# Side-chain substitutions in a minibinder for the KH-like domain of Der

The starting design is a 91-residue helical minibinder, modelled against the KH-like domain of the GTPase Der from Lachnoclostridium phytofermentans.

Target sequence: LRISTGVLNEIMMEATALQQPPSDKGKRLRLYYITQVAVKPPTFVIFVNDKELMHYSYTRYIENKIREAFGFSGTSLKFFIRERK

Starting design: QSPEELAASITPRQFRRFFRRSLRLLAEPPSPAFQRYFISVSAHMEREAEQNGEDFAALFAEGGGGSVEAFLAFADSDDEDEDEDDDFFLQ

Backbone model:
């Protein structure tokens, strides 16, 4: 299953509005963009302002939002987090 | 210029440069409007590639072959054309 880039980003933006990304030392995590780069297994890349702020629990939160919309039951999802300052 | 018009007018090389510049601009406190514009241009490029039977990831590989490794290498690199903007004015 491949999810279009537009839909993925809508899910991400809605998810960040429902549960604000974490902050540390006066800096708040911002998620800029998500895209799917593979289907076997489904693999996603998320671009953020600071990957050290992208805690595992928040990555899992985004994963759960994608699963709520598309299922992927029984399938591992793989995420890569990439930083652009 | 609309996201659809821009996507229709640029080459994969120009899109890769646009992509990197957009990510750098988003690192500053950017407007949500620019983020939506960037996403929309990317979505139009994706649709065009799929209509041609190509994978979106192929847009990020030099030479046209796409893979997860090629996309990650692209994502990890800085824009090497940053100082060569004049090349695009010759077109």
């Amino acid at each position: 299953l491949r999810i279009s880039t537009g839909v993925l980003n809508e899910i991400m933006m809605e998810a960040t509005a429902l549960q604000q990304p974490p902050s540390d030392k006066g800096k708040r995590l911002r998620l800029y963009y998500i895209t799917q780069v593979a289907v076997k297994p489904p693999t996603f890349v998320i671009f953020v302002n600071d990957k050290e702020l992208m805690h595992y629990s928040y990555t899992r939160y985004i994963e759960n939002k994608i699963r709520e919309a598309f299922g992927f039951s029984g399938t591992s999802l793989k995420f890569f987090i990439r930083e652009r300052k | 210029q609309s996201p659809e018009e821009l996507a229709a007018s640029i080459t994969p090389r120009q899109f890769r440069r646009f992509f990197r510049r957009s990510l750098r601009l988003l690192a500053e406190p950017p407007s949500p409007a620019f983020q939506r514009y960037f996403i929309s241009v990317s979505a139009h490029m994706e649709r065009e590639a799929e209509q041609n039977g190509e994978d979106f990831a192929a847009l990020f590989a030099e030479g046209g072959g796409g893979s997860v490794e090629a996309f990650l290498a692209f994502a990890d690199s800085d824009d090497e054309d940053e100082d060569e903007d004049d090349d695009f004015f010759l077109q």

Every structure and binding effect described here is computed, and none is measured.

The binder rests mainly on three of its helices. From helix 2, F19, L23 and L26 cover the aromatic strand residues Y32, Y33 and F47 of the target. Helix 3 lays F38, I39 and S42 against target Y33, while Q35 hydrogen-bonds to the target backbone and E46 to target T5. On helix 5, V68, F71, L72 and A75 cover a largely nonpolar surface that includes target V37, V45, F47 and F80. Around the edges, binder E46, E50 and D55 form salt bridges with target R2, and binder D76 and D78 with target R82 and R84. Each variant is built on the running best, initially this design, and compared with it.

1. P29R, in the binder loop after helix 2, scores above the starting design. The proline has no steady contact with the target, and the arginine only grazes target R30. Nearby, binder L23 and Q35 gain contact with target Y32, while binder E28 loses a backbone hydrogen bond to target R30. Removing the rigid proline may let the flanking helices settle differently. P29R is carried forward.

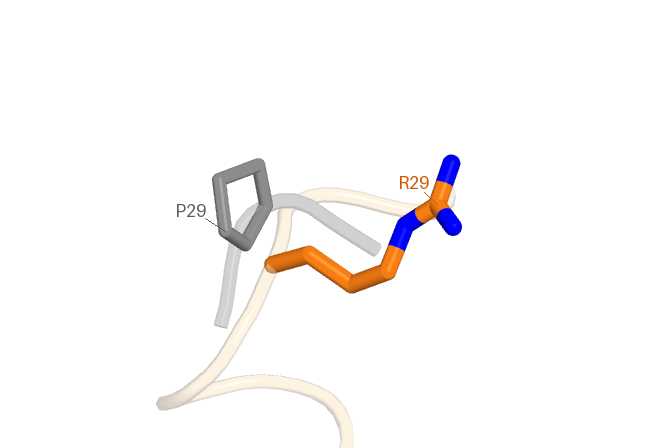
P29R, with the old side chain gray and the new one orange; target residues, blue in the close-ups, are too distant to be drawn here. Only one of the repeated predictions is pictured each time, with dashes for its possible hydrogen bonds; only those that persist from model to model count as bonds in the text.

2. E50D, in helix 3, leaves predicted affinity about where it was. In the running best, E50 only brushes target R2, and the shorter aspartate has no steady contact at all. So marginal an interaction seems to contribute little. E50 stays.

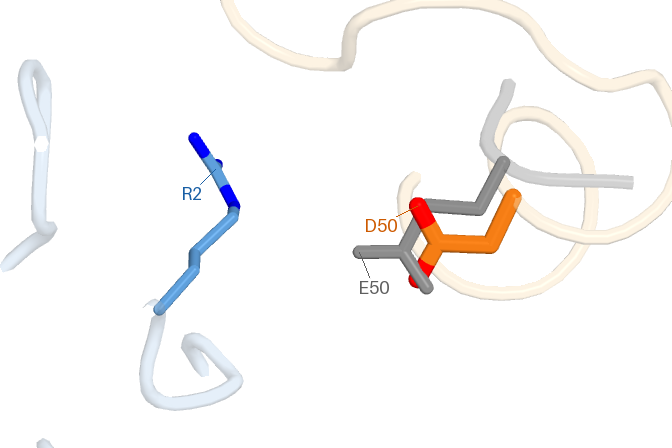
E50D beside target R2.

3. With F56I in helix 4, the variant scores about level with the running best. Phenylalanine lightly touches target T5, Y33 and T35, whereas isoleucine rests against target R2. Binder E46 also loses its packing against target S4 and T5. Gain and loss may offset each other, and F56 is retained.

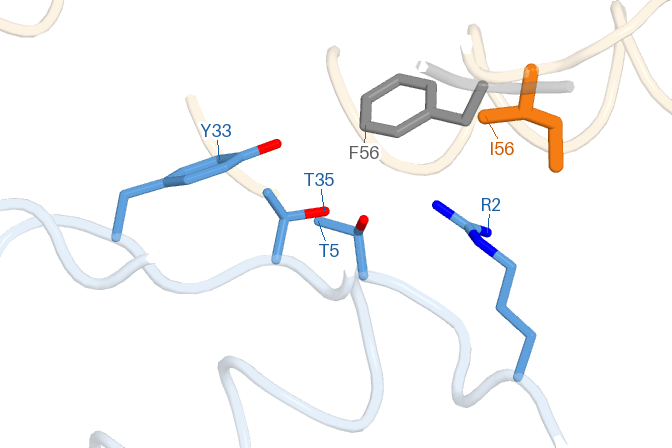
F56I among target R2, T5, Y33 and T35.

4. F38Y, in helix 3, makes the design less likely to bind, by the model. Both rings lie against target Y33, and tyrosine adds a hydrogen bond to the backbone of target Y32. The contacts alone do not explain the decline. One possibility is that the hydroxyl pays more to shed its water than the new bond returns. F38 stays.

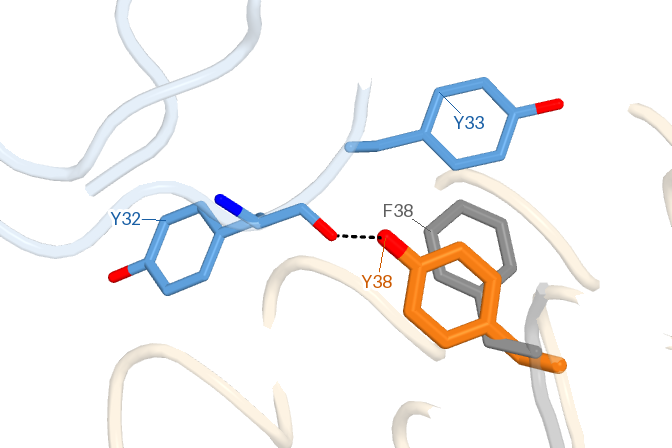
F38Y with target Y32 and Y33.

5. A75I, in helix 5, brings no clear change in predicted affinity. Isoleucine keeps alanine's contact with target F47 and also reaches target R82. Binder R20 and L23 gain contacts, but binder F19 parts from target F47 and binder Q35 loses its bond to the backbone of target L31. The extra bulk seems to fit by trading one set of contacts for another. It is not adopted.

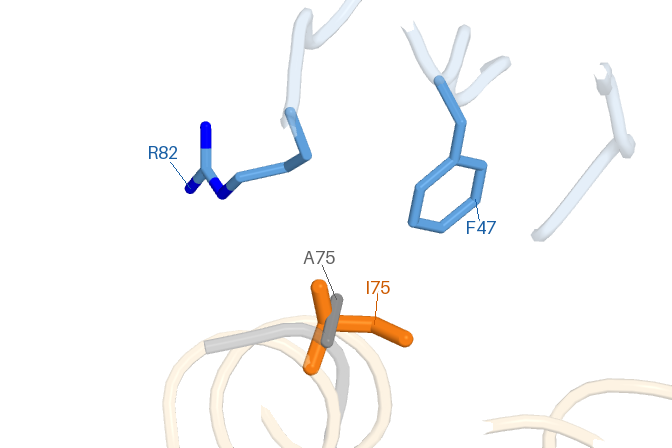
A75I next to target F47 and R82.

6. The A27M variant, altered in helix 2, is about as likely to bind as the running best, by the model. Methionine touches target Y32 as alanine does, but the backbone hydrogen bond to target R30 disappears. Binder L26 shifts its own backbone bond from target R30 to Y32, binder R20 meets target R84, and binder S42 loses its bond to target Y33. The rearrangement offers no apparent advantage, so A27 remains.

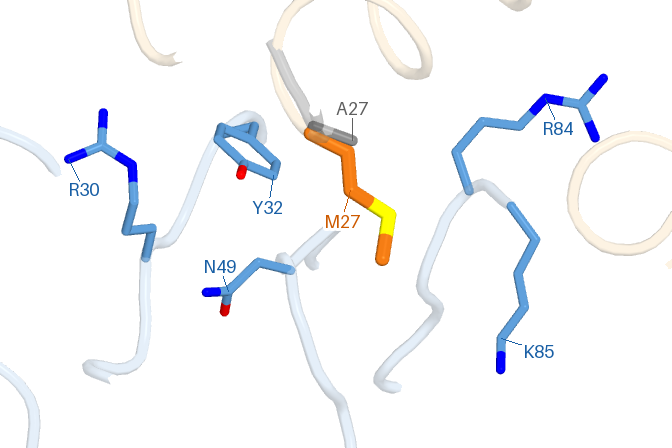
A27M with target R30, Y32, N49, R84 and K85.

7. E46Q, in helix 3, scores about the same as the running best. Glutamine still lies against target S4 and T5 and bonds to the T5 backbone, losing only the bond to that side chain. An amide of similar shape can apparently stand in for the carboxylate, which suggests that the negative charge is dispensable. E46 is kept.

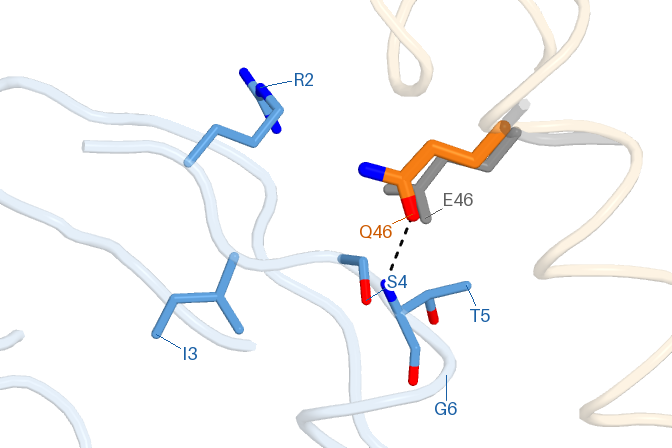
E46Q alongside target R2 through G6.

8. With E46R at the same position, predicted affinity falls. Arginine gives up the packing against target S4 and T5 and the hydrogen bonds to T5, and lies instead against the like-charged target R2. Elsewhere, binder L72 gains target R82 and binder L23 loses target Y32. Since neutral glutamine is tolerated, the likely problems are repulsion and the loss of an acceptor for the target's backbone NH. The variant is set aside.

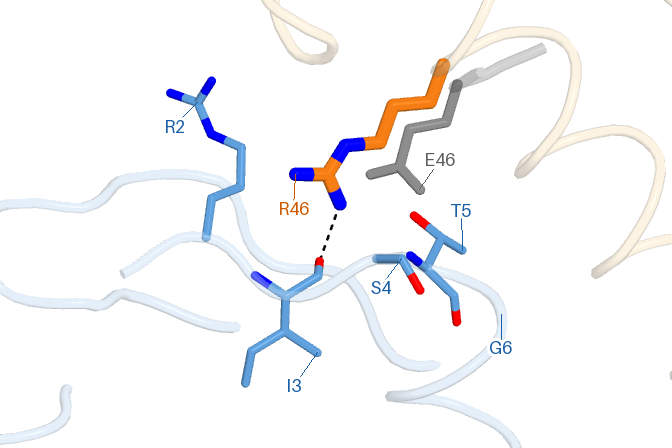
E46R alongside target R2 through G6.

9. L23Y in helix 2, combined with E46Q in helix 3, scores below the running best. Tyrosine touches the same target residues as leucine: Y32, F47 and R84. Glutamine keeps the hydrogen bonds to target T5 but loses its packing there and at target S4. Because E46Q alone makes little difference, suspicion falls on the larger, more polar tyrosine or on the combination. Neither substitution is kept.

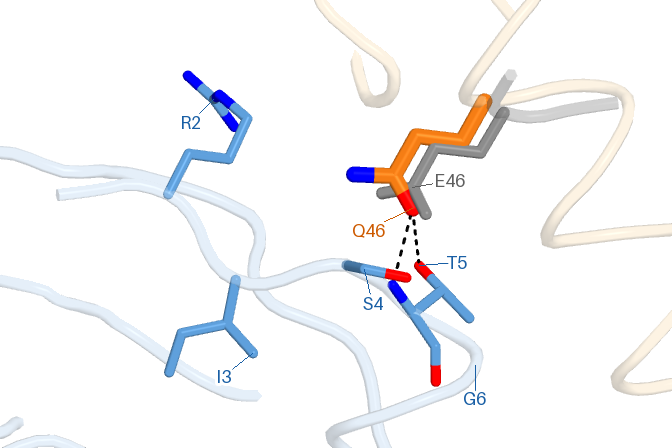
The E46Q substitution of this pair, with target R2 through G6.

10. Q35M, in helix 3, leaves the design less likely to bind, by the model. Glutamine hydrogen-bonds to the backbone of target L31 and Y32. Methionine keeps contact with target Y32 and adds target M13, but has no amide to make those bonds. Binder F56 and V68 gain contacts, while binder L23 loses target Y32. Extra nonpolar contact appears to be a poor exchange for satisfying the target's backbone, and Q35 stays.

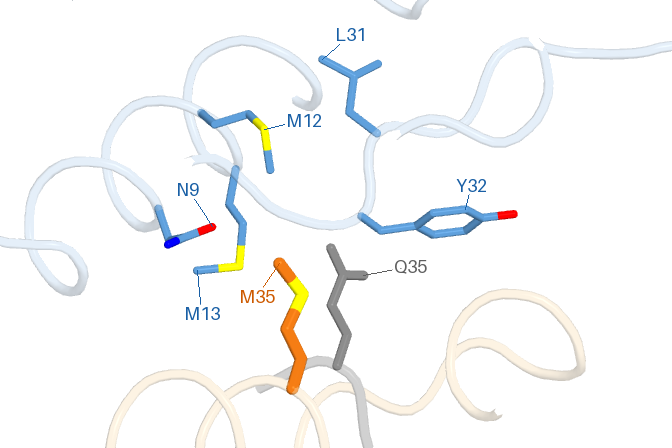
Q35M amid target N9, M12, M13, L31 and Y32.

11. For P30E, in the loop after helix 2, predicted affinity holds steady. Both side chains rest against target R30. Although glutamate carries the complementary charge, no salt bridge appears, which may be why nothing is gained. P30 remains.

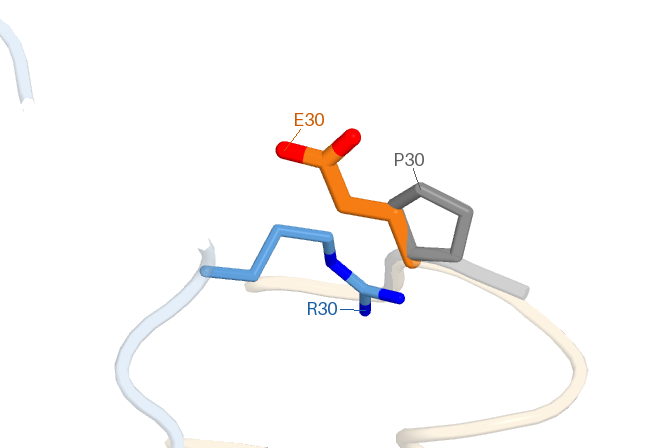
P30E beside target R30.

12. D79H, in the binder's acidic tail, scores on a par with the running best. Neither aspartate nor histidine holds a steady contact with the target, consistent with a position outside the interface. The substitution is not retained.

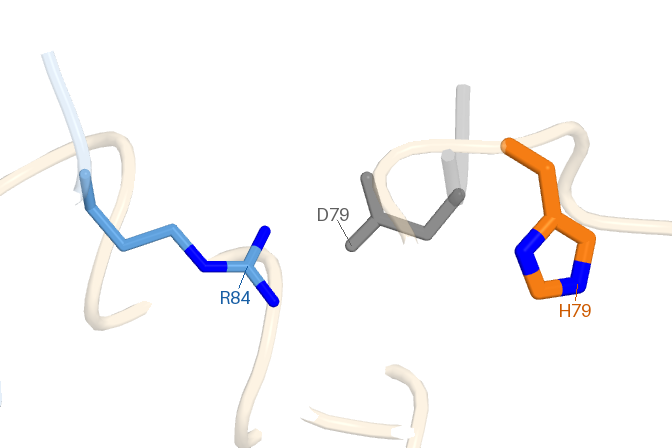
D79H with target R84.

13. D55Q, in the loop before helix 4, leaves the modelled likelihood of binding essentially unchanged. Aspartate forms a salt bridge with target R2, whereas glutamine has no lasting contact. Salt bridges at an interface's edge compete with water and are often worth little, as seems true here. D55 stays.

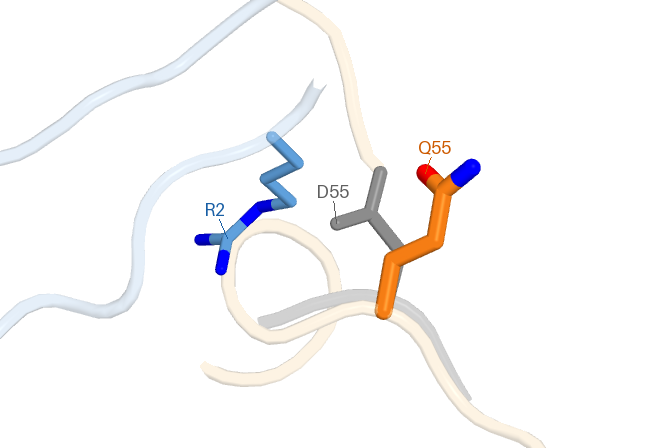
D55Q near target R2.

14. R36V in helix 3 and D79K in the tail together score about level with the running best. Position 36 only skims target M13 with either side chain, and position 79 has no steady contact with either charge. Both appear tolerant, although opposing effects cannot be excluded. Neither substitution is carried forward.

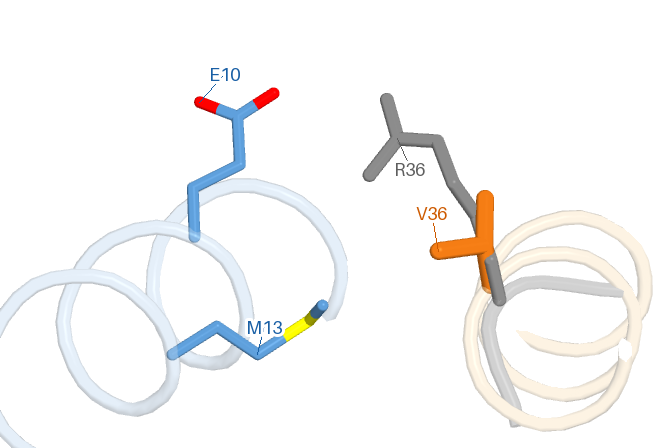
R36V with target E10 and M13.

15. When S42H is made in helix 3, predicted affinity falls. Serine touches target Y33 and hydrogen-bonds to it. Histidine does the same and makes both kinds of contact with target T5 as well. Farther off, binder A27 gains target R84 and binder L23 loses target Y32. The local contacts do not account for the result, but the ring may crowd a space suited to a small residue. S42 is retained.

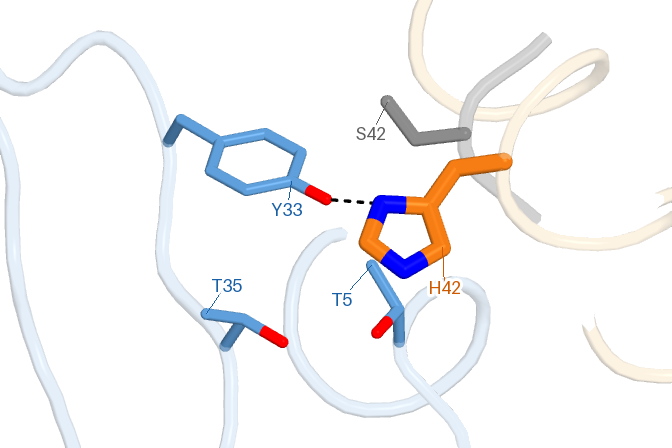
S42H among target T5, Y33 and T35.

16. When A57I is made in helix 4, predicted affinity rises sharply. Alanine has no steady target contact, whereas isoleucine reaches target V37, which binder V68 and F71 also touch. The branched hydrocarbon probably extends this nonpolar cluster and shields more of the valine from water, outweighing the loss of contact between binder I39 and target Y33. A57I joins P29R in the running best.

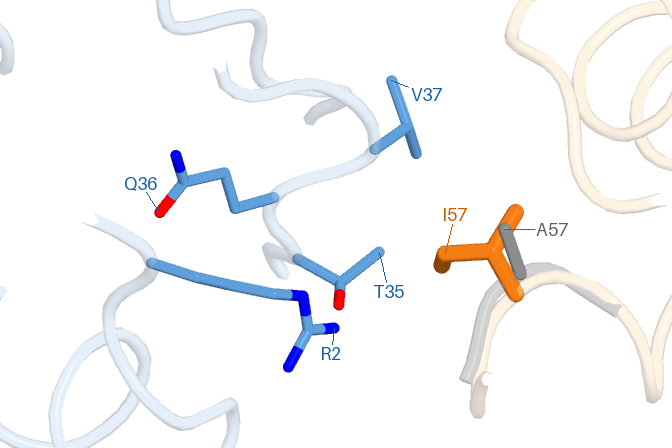
A57I with target R2, T35, Q36 and V37.

17. A75D, in helix 5, scores below the running best. Aspartate forms salt bridges with target R82 and R84, but gives up alanine's contact with target F47 and its backbone hydrogen bond to target R84. Binder S77 also loses its backbone bond to that arginine, and binder D76 its packing against target R82. Since isoleucine is tolerated here, the position seems to need nonpolar contact with target F47 more than added charge pairing. A75 stays.

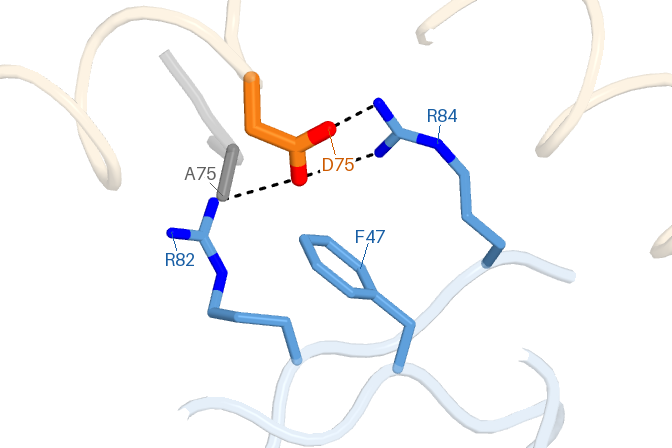
A75D next to target F47, R82 and R84.

18. I10L, in a loop near the binder's N terminus, and E48R, in helix 3, together make the design more likely to bind, by the model. Neither position has a steady target contact before or after, so the contacts do not explain the gain. An effect on the binder's own fold or charge is possible, but neither substitution can be credited separately. Both are carried forward.

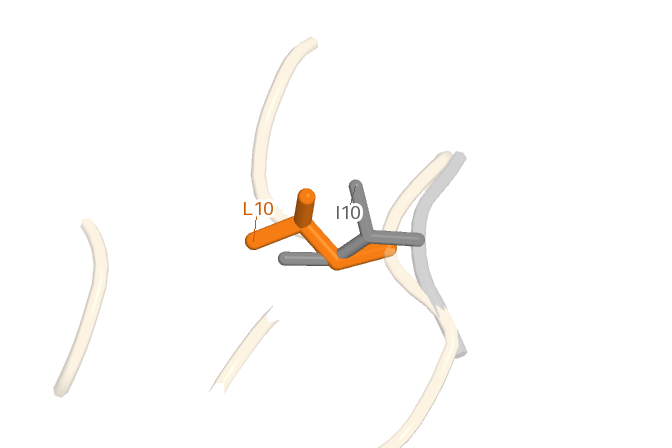
I10L, with no target residue near enough to be drawn.

The best design overall carries I10L, P29R, E48R and A57I. It scores far above the starting design, and its interface is predicted with confidence.

Final design: QSPEELAASLTPRQFRRFFRRSLRLLAERPSPAFQRYFISVSAHMERRAEQNGEDFIALFAEGGGGSVEAFLAFADSDDEDEDEDDDFFLQ

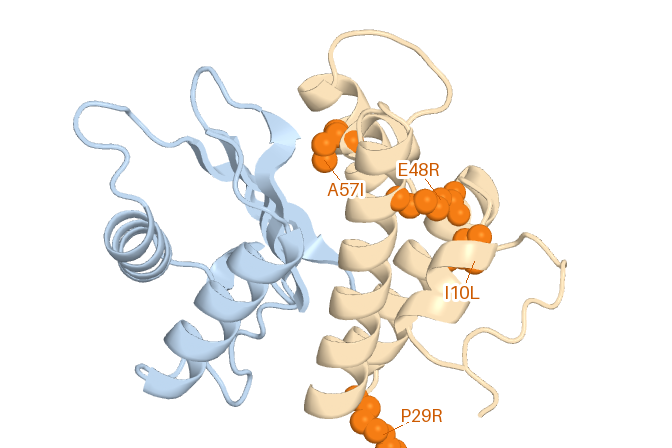
The final complex, with the target pale blue, the binder pale orange and the side chains changed by I10L, P29R, E48R and A57I as orange spheres.

The predictions favor a binder that covers the target's strands with nonpolar side chains. Binder F19, L23, L26 and F38 meet target Y32, Y33 and F47, while V68, F71 and L72 continue across target V37, V45 and F80. Isoleucine at binder position 57, reaching target V37, gives the largest predicted gain. Binder position 75 suits a nonpolar residue, either alanine or isoleucine.

Around this core, the model prefers specific polar side chains on the binder: glutamine at 35 for the backbone of target L31 and Y32, a small serine at 42 for target Y33, and glutamate or glutamine at 46 for the backbone of target T5. It also favors arginine over proline at 29, and L10 with R48, perhaps for indirect reasons.

The predictions argue against tyrosine at binder position 38 and probably at 23, methionine at 35, histidine at 42, arginine at 46 and aspartate at 75. Several of these add hydrogen bonds or salt bridges and still score lower. On this target, the model favors extending nonpolar coverage while preserving the existing hydrogen bonds to the target's backbone.